A minibinder and its mutants against holo-[acyl-carrier-protein] synthase

The starting design is a helical minibinder of 89 residues that rests against a patch of helix and loop on bacterial holo-[acyl-carrier-protein] synthase. However believable they seem, all structures and binding effects here are computed, not measured.

Target sequence: MIHGIGTDIVQIERVQRSLDRHGARFAARILAASERDGFAASRDPARFLAKRFAAKEAFGKALGTGVAIPATLHAVAVDHDERGKPLYCYGTALAGFLAERGLSAHLSLTDEVDYVVAFALIEKR

Starting design: SLFEKFKEALAGDVKSFVEFLNYLKENLSKKKADMIASMFADYLNGMGVDATPEDIKNFKDEEKMKEFFEKLKEGDMDMLKKGFESLMQ

Predicted complex (target, then binder):
């Protein structure tokens, strides 16, 4: 059963301007701990952040709460499988919250030169 | 309510806050205590404090506990209340 869907679109240049204005503090507000090494290694930091932000906003919309406790920007992370496919990972609070409710989430990400789009689908068993 | 105990701890001092963390460890299942610790760490990181769930579960580092206590006192109590309610359903 589908619990919800969410989409979000992020303009990369807006993220770049925020990163230029606020520096590392801006990135720290978006990134989960597990995402910090990937960000530090990224050749395109603004695009990296845009992908994470879009995915997390889409997740909050699919869940129905928006980005709020327990689904905060730090509780939701994007990782990749061995083939490079993006997937959601969670902090302990959010993982527990989802498991107790039988919820599982799916992520699709795409980008162009100027934009990132994220789509999240949450299903309930 | 667990949130009311949390508020009472914040109205006291760092020792009161540490006693509240110990109360969680003694009175909740490991799973629920771990979830609450994760919620605190996520919230503190959102406020710019470098916190891990392990820091909160151990609560032995006095400097970190003082920092966490002071920052949580500045926190949005309505948001934290909803967090407790969501995790303790």
């Amino acid at each position: 059963m589908i619990h919800g869907i969410g989409t979000d679109i992020v303009q990369i240049e807006r993220v770049q301007r925020s990163l230029d204005r606020h520096g590392a503090r801006f990135a720290a507000r978006i990134l989960a701990a597990s995402e910090r090494d990937g960000f530090a290694a990224s050749r395109d930091p603004a695009r990296f952040l845009a992908k994470r932000f879009a995915a997390k906003e889409a997740f909050g919309k699919a869940l129905g709460t928006g980005v709020a406790i327990p689904a905060t920007l730090h509780a939701v992370a994007v990782d990749h499988d061995e083939r490079g496919k993006p997937l959601y990972c969670y902090g302990t609070a959010l993982a527990g919250f989802l498991a107790e409710r039988g919820l599982s989430a799916h992520l699709s990400l795409t980008d162009e030169v100027d934009y990132v789009v994220a789509f999240a689908l949450i299903e309930k068993r | 309510s667990l949130f009311e105990k949390f508020k009472e701890a914040l109205a006291g001092d760092v020792k009161s806050f540490v006693e509240f963390l110990n109360y969680l460890k003694e009175n909740l299942s490991k799973k629920k205590a771990d979830m609450i610790a994760s919620m605190f760490a996520d919230y503190l990181n959102g406020m710019g404090v470098d916190a891990t769930p392990e820091d909160i579960k151990n609560f032995k580092d006095e400097e970190k506990m003082k920092e966490f206590f002071e920052k949580l006192k500045e926190g949005d109590m309505d948001m934290l209340k909803k967090g407790f309610e969501s995790l303790m359903q």

The binder's helix 3 supplies much of the interface. Its Lys31 and Lys32 form salt bridges with target Glu100, while its Met35 and Ser38 sit against target Thr92 and Ala93. Farther along, its Met39, Asp42, Tyr43 and Asn45 meet a target loop bearing Ile69, His74 and Ala75. Binder helix 6 and the tail after it reach target Ile69, Pro70, Ala93, Phe97 and Arg101.

Every mutation is in the binder. Each mutant is made from, and compared with, the best design so far, called the working design.

1. What does Leu80→Asp do in helix 6, where the leucine only grazes target Ile69? Result: Predicted binding is much weaker, and the model cannot place the binder reliably. Since the leucine has so little contact with the target, it may serve mainly to support the binder's own hydrophobic packing, a job that suits a charged aspartate poorly.

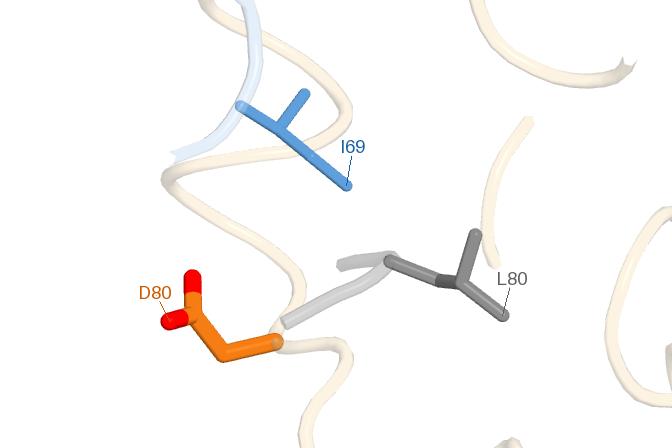
Leu80→Asp overlaid on the earlier design's pose, with the old side chain in gray, the new one in orange and target Ile69 in blue. The close-ups each come from a single predicted structure, whose polar contacts are dashed; the description keeps to bonds found in a majority of the models.

2. Binder Asp50 lies in a loop, just within reach of target Arg36. How does Asp50→Glu fare? Result: The predicted effect is about neutral, and Asp50 stays. Glutamate keeps the charge and adds length, but finds no lasting partner on the target. Elsewhere, binder Lys31 stops packing against target Glu100, at no evident cost.

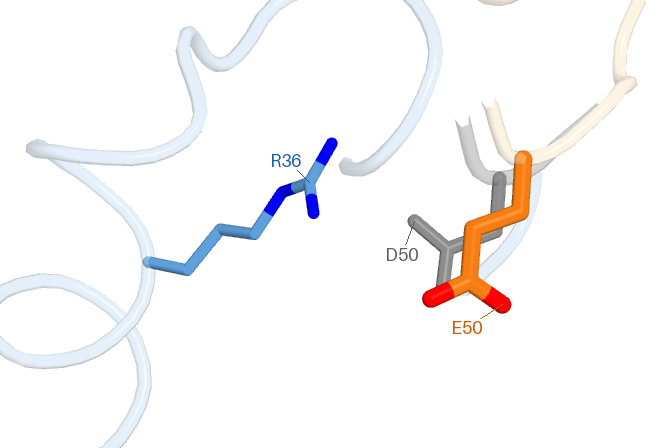
Asp50→Glu, shown with target Arg36.

3. In helix 6, binder Met79 leans on target Ile69. What follows from Met79→Val? Result: The mutation is expected to reduce affinity sharply. No dependable bound arrangement emerges. Valine is still hydrophobic, but it is short and branches next to the backbone, so it may lack the reach and flexibility needed to meet target Ile69.

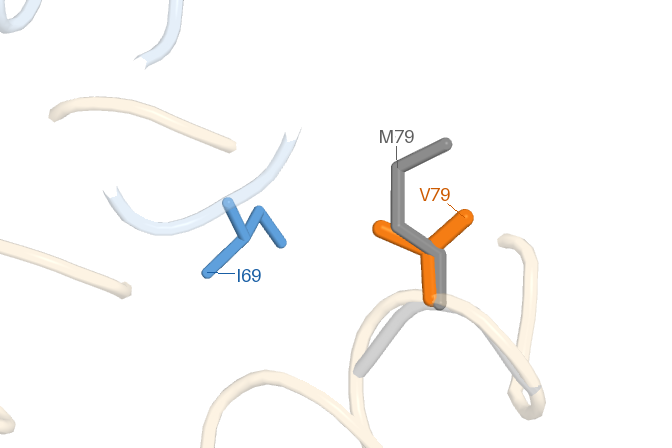
Met79→Val superimposed on the earlier design's pose, with target Ile69.

4. What happens with Gly46→Leu, which adds a side chain where helix 3 brushes target His74? Result: This mutant is far less likely to bind, by the model, and its position on the target is uncertain. Glycine takes up almost no room, so a leucine could crowd either the target loop or neighboring parts of the binder.

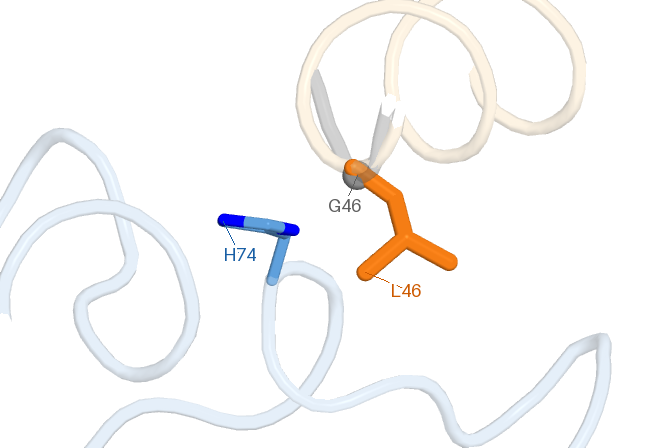
Gly46→Leu placed on the earlier design's pose, with target His74.

5. Binder Met39, in helix 3, also rests against target Ile69. How does the similarly sized replacement Met39→Ile compare? Result: The predicted effect is strongly negative, with no trustworthy docking. Shape probably matters more than greasiness here, since methionine can bend around a neighbor while isoleucine holds its bulk close to the helix.

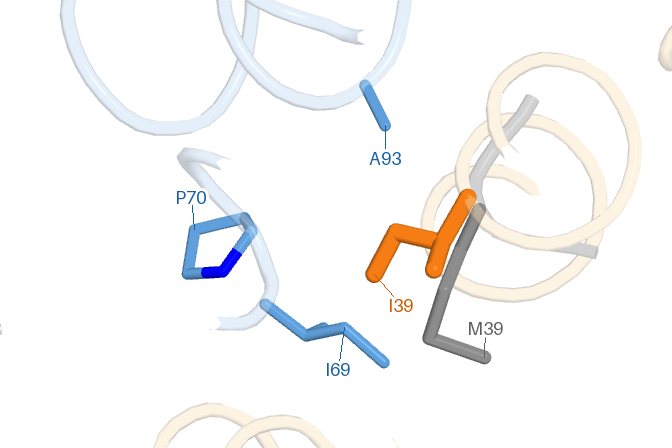
Met39→Ile among target Ile69, Pro70 and Ala93.

6. Back in the binder loop that skims target Arg36, what comes of Asp50→Trp? Result: Predicted binding is weaker, and the model settles on no clear complex. Given that glutamate is tolerated, the position may prefer a negative charge near the arginine, or simply a polar side chain over a large aromatic ring.

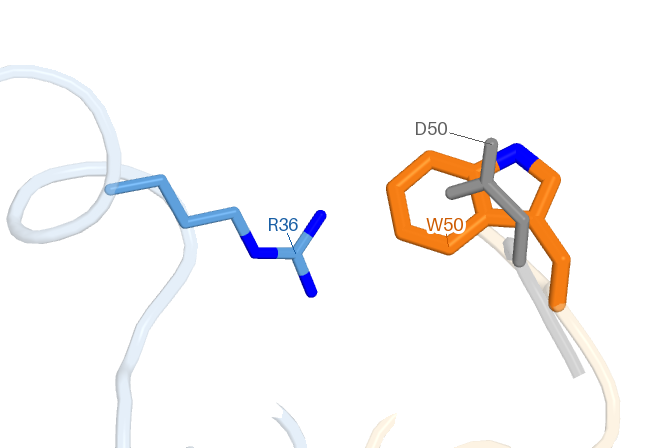
Asp50→Trp, shown with target Arg36.

7. Binder Asp34 in helix 3 makes only glancing contact with target Thr92. What is the effect of Asp34→Gln? Result: A large loss of affinity is expected, and the binding geometry becomes uncertain. The mutation removes a charge and lengthens the side chain, but the faint original contact does not explain so big a change.

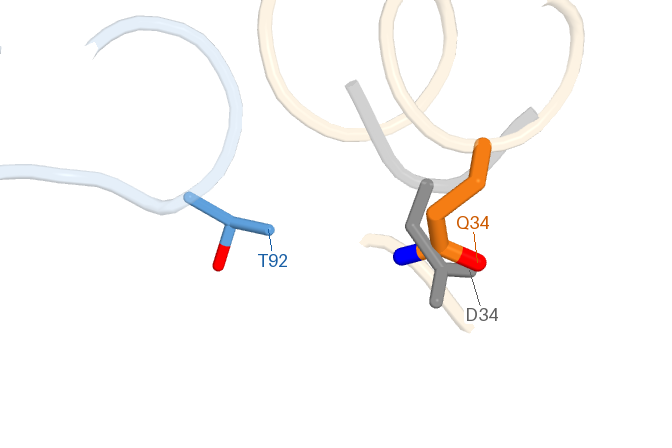
Asp34→Gln, shown with target Thr92.

8. What about Met35→Tyr, at a helix 3 position that nestles against target Thr92, Ala93 and Gly96? Result: By the model, binding becomes much less likely, and no convincing placement is found. These small target residues let the binder's helix come close. A pliable methionine can lie along them, whereas a rigid ring plausibly holds the helices apart.

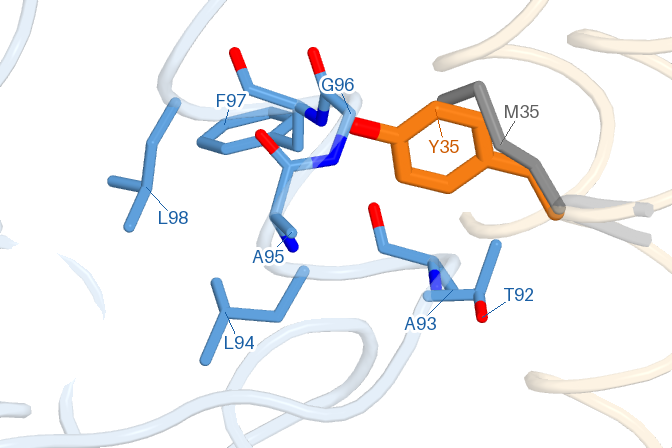
Met35→Tyr overlaid on the earlier design's pose, with the target stretch from Thr92 to Leu98.

9. Binder Lys32, early in helix 3, forms a salt bridge with target Glu100. How does Lys32→Tyr turn out? Result: Predicted binding is far weaker, with no reliable structure for the complex. Tyrosine has no positive charge to offer the glutamate, so the lost pairing is a likely cause, though the ring's bulk could contribute.

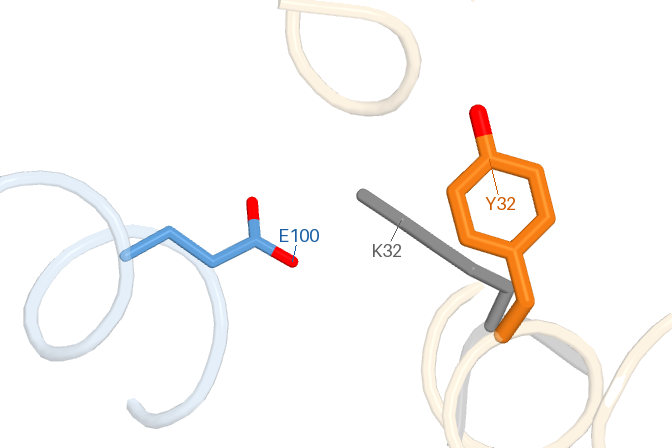
Lys32→Tyr superimposed on the earlier design's pose, with target Glu100.

10. What does Asn45→Ser do late in helix 3, where the asparagine lies against target His74? Result: The predicted effect is negative and large, so the starting design is still the working design. The model is unsure where this mutant sits. Serine is polar too, but it may be too short to cover the histidine as asparagine does.

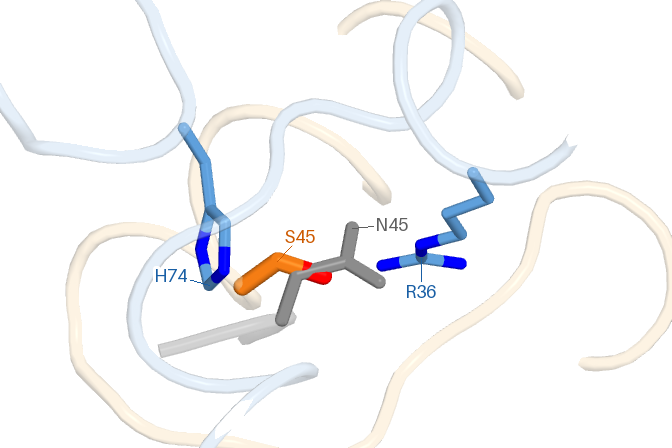
Asn45→Ser, shown with target Arg36 and His74.

11. Met79→Trp puts a broad ring system where the binder's methionine meets target Ile69. How does it fare? Result: This mutation is expected to reduce affinity greatly, and it leaves the binder without a well-defined seat. Taken with the valine mutant, it suggests that hydrophobicity is not enough here and that a slender, flexible chain fits best.

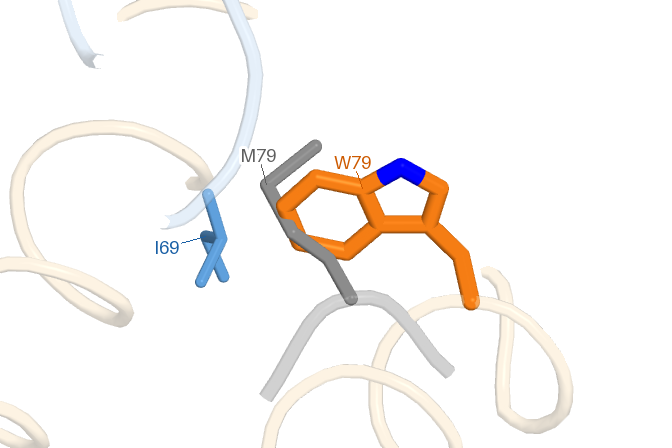
Met79→Trp, shown with target Ile69.

12. Near the end of helix 6, binder Ser86 touches target Phe97, and its backbone hydrogen-bonds to target Arg101. What follows from Ser86→Leu? Result: Predicted binding is much stronger, and this mutant becomes the working design. Leu86 keeps the same partners, while binder Leu87 gives up its contact with target Pro70. The larger side chain probably covers the phenylalanine ring better, and leucine also favors a helix more than serine does.

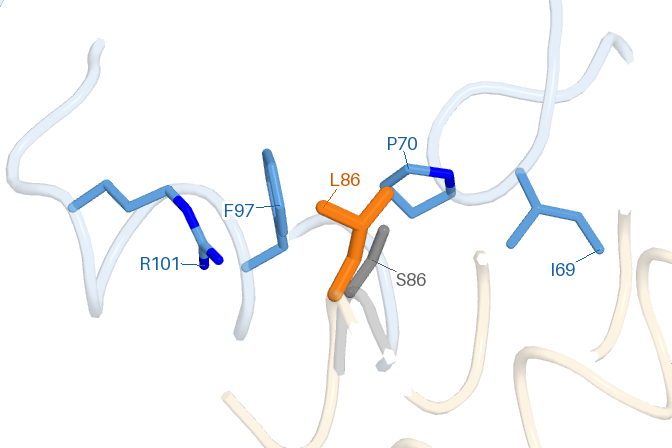
Ser86→Leu among target Ile69, Pro70, Phe97 and Arg101.

13. Next door in helix 6, binder Leu87 now sits against target Ala93 and Phe97. What happens with Leu87→Trp? Result: The mutant is much less likely to bind, by the model, so Leu87 stays. No credible bound position appears. Leucine seems to fill the available space already, and tryptophan may be too large to fit between the helices.

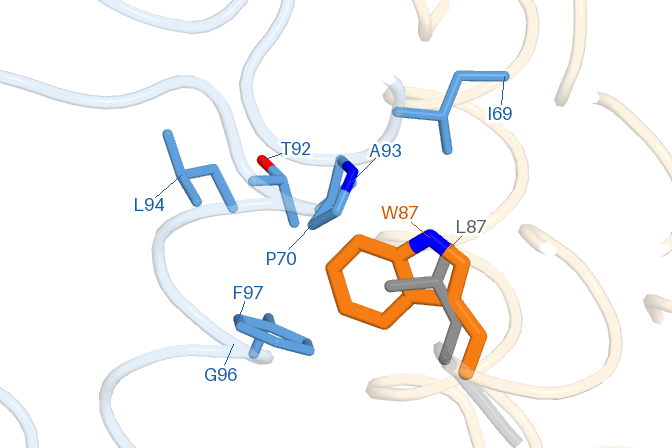
Leu87→Trp placed on the earlier design's pose, with target residues including Ile69, Pro70, Ala93 and Phe97.

14. What does Met79→Glu do, bringing a charge to the spot where the methionine contacts target Ile69? Result: The predicted effect is positive, and Glu79 joins Leu86 in the working design. Glutamate still lies against target Ile69 and also hydrogen-bonds to its backbone. Its flexible stem may stand in for methionine while its tip adds a polar contact. Valine and tryptophan were tested without Leu86, however, so the comparison with them is imperfect.

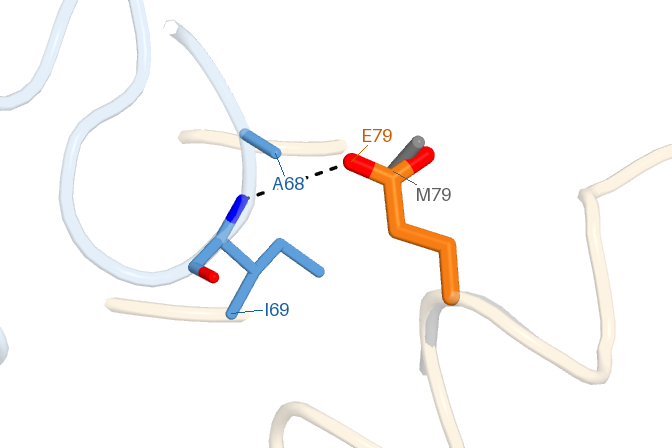
Met79→Glu, shown with target Ala68 and Ile69.

15. Binder Pro53, in helix 4, has no persistent contact with the target. How does Pro53→Glu turn out? Result: The mutation is expected to enhance affinity, and it is carried forward. Glu53 reaches target Thr92, resting against it and forming a hydrogen bond. That added contact is the likely benefit, although replacing proline may also change the local backbone.

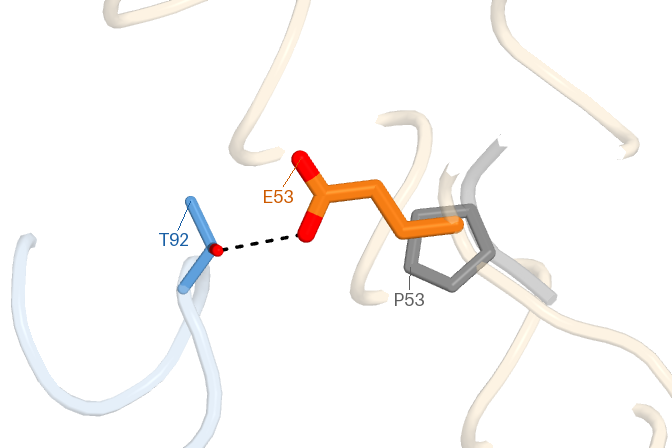
Pro53→Glu, shown with target Thr92.

16. In helix 3, binder Asp42 abuts target Ala75. What comes of making it hydrophobic with Asp42→Ile? Result: Predicted binding is far weaker, and Asp42 is retained. The isoleucine touches target His74 as well as Ala75, so the contacts alone do not account for the loss. Perhaps a small polar group suits this loop better than a branched, greasy one.

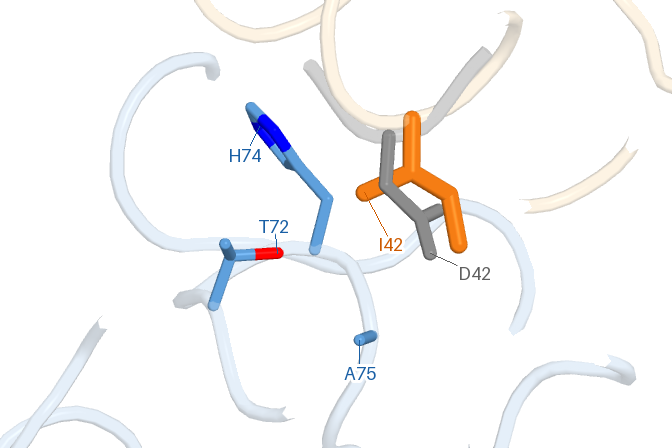
Asp42→Ile among target Thr72, His74 and Ala75.

17. Binder Leu86 covers target Phe97 and hydrogen-bonds through its backbone to target Arg101. What is the effect of Leu86→Arg? Result: Predicted binding is essentially unchanged, and the working design keeps leucine. Arginine preserves those contacts, reaches target Thr65 and Pro70, and hydrogen-bonds to the backbone of target Ile69. Binder Leu87 also regains target Pro70. Arginine's long stem probably substitutes for leucine, while the cost of confining a flexible, charged chain may cancel the extra contacts.

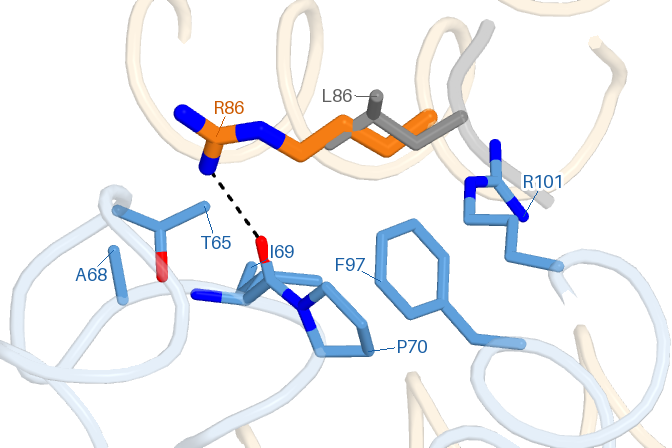
Leu86→Arg among target Thr65, Ala68, Ile69, Pro70, Phe97 and Arg101.

18. How does Gly46→Gln fare, placing a flexible polar side chain where the glycine lightly meets target His74? Result: The predicted effect is strongly negative, and Gly46 stays. The model gives no firm placement for this mutant. Since leucine and glutamine both do badly despite their different chemistry, the position probably needs glycine's small size or its backbone freedom.

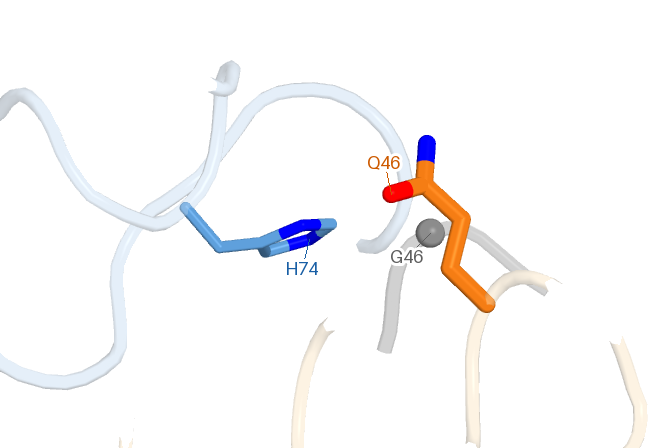
Gly46→Gln overlaid on the earlier design's pose, with target His74.

The best design overall is mutant 15, which carries Ser86→Leu, Met79→Glu and Pro53→Glu. Its predicted binding is much stronger than that of the starting design, and its interface is modelled with confidence. Binder Glu79 still rests on target Ile69 in this complex, although the hydrogen bond seen in mutant 14 does not persist.

Final design: SLFEKFKEALAGDVKSFVEFLNYLKENLSKKKADMIASMFADYLNGMGVDATEEDIKNFKDEEKMKEFFEKLKEGDMDELKKGFELLMQ

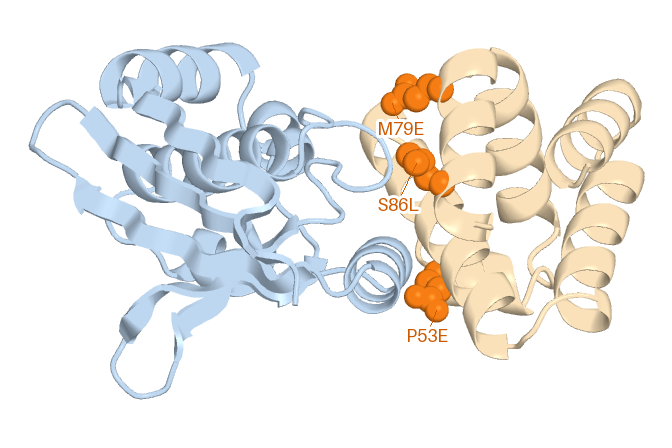
The whole final complex, with the target in pale blue, the binder in pale orange and the changed side chains Glu53, Glu79 and Leu86 as orange spheres.

For this target, the predictions favor a closely fitted helix 3 as the core of the interface. That means positive side chains at binder positions 31 and 32 for target Glu100, and flexible methionines at 35 and 39 for the small residues around target Ala93 and for target Ile69. Along the target's His74 and Ala75, the preferred binder residues are polar Asp42 and Asn45, followed by tiny Gly46. Binder Ser38 hydrogen-bonds to the backbone of target Thr92 and Ala93, binder Tyr43 meets target Ile69, and binder Gln89 bonds to target Arg101, though these positions, like Lys31, are untested by mutation.

Around that core, the predictions favor a side chain with a substantial hydrocarbon portion at binder position 86, either leucine or arginine, to cover target Phe97 alongside binder Leu87. They also favor a slender glutamate at binder position 79 against target Ile69, and another at 53 to reach target Thr92.

The changes to avoid, by the model, are large aromatic rings at binder positions 32, 35, 50, 79 and 87, branching next to the backbone at 39, 42 and 79, a shorter side chain at 45, and added bulk at 46. Binder Leu80 and Asp34 are also best kept: a residue with little target contact can still matter greatly to predicted binding, just as extra contacts need not strengthen it.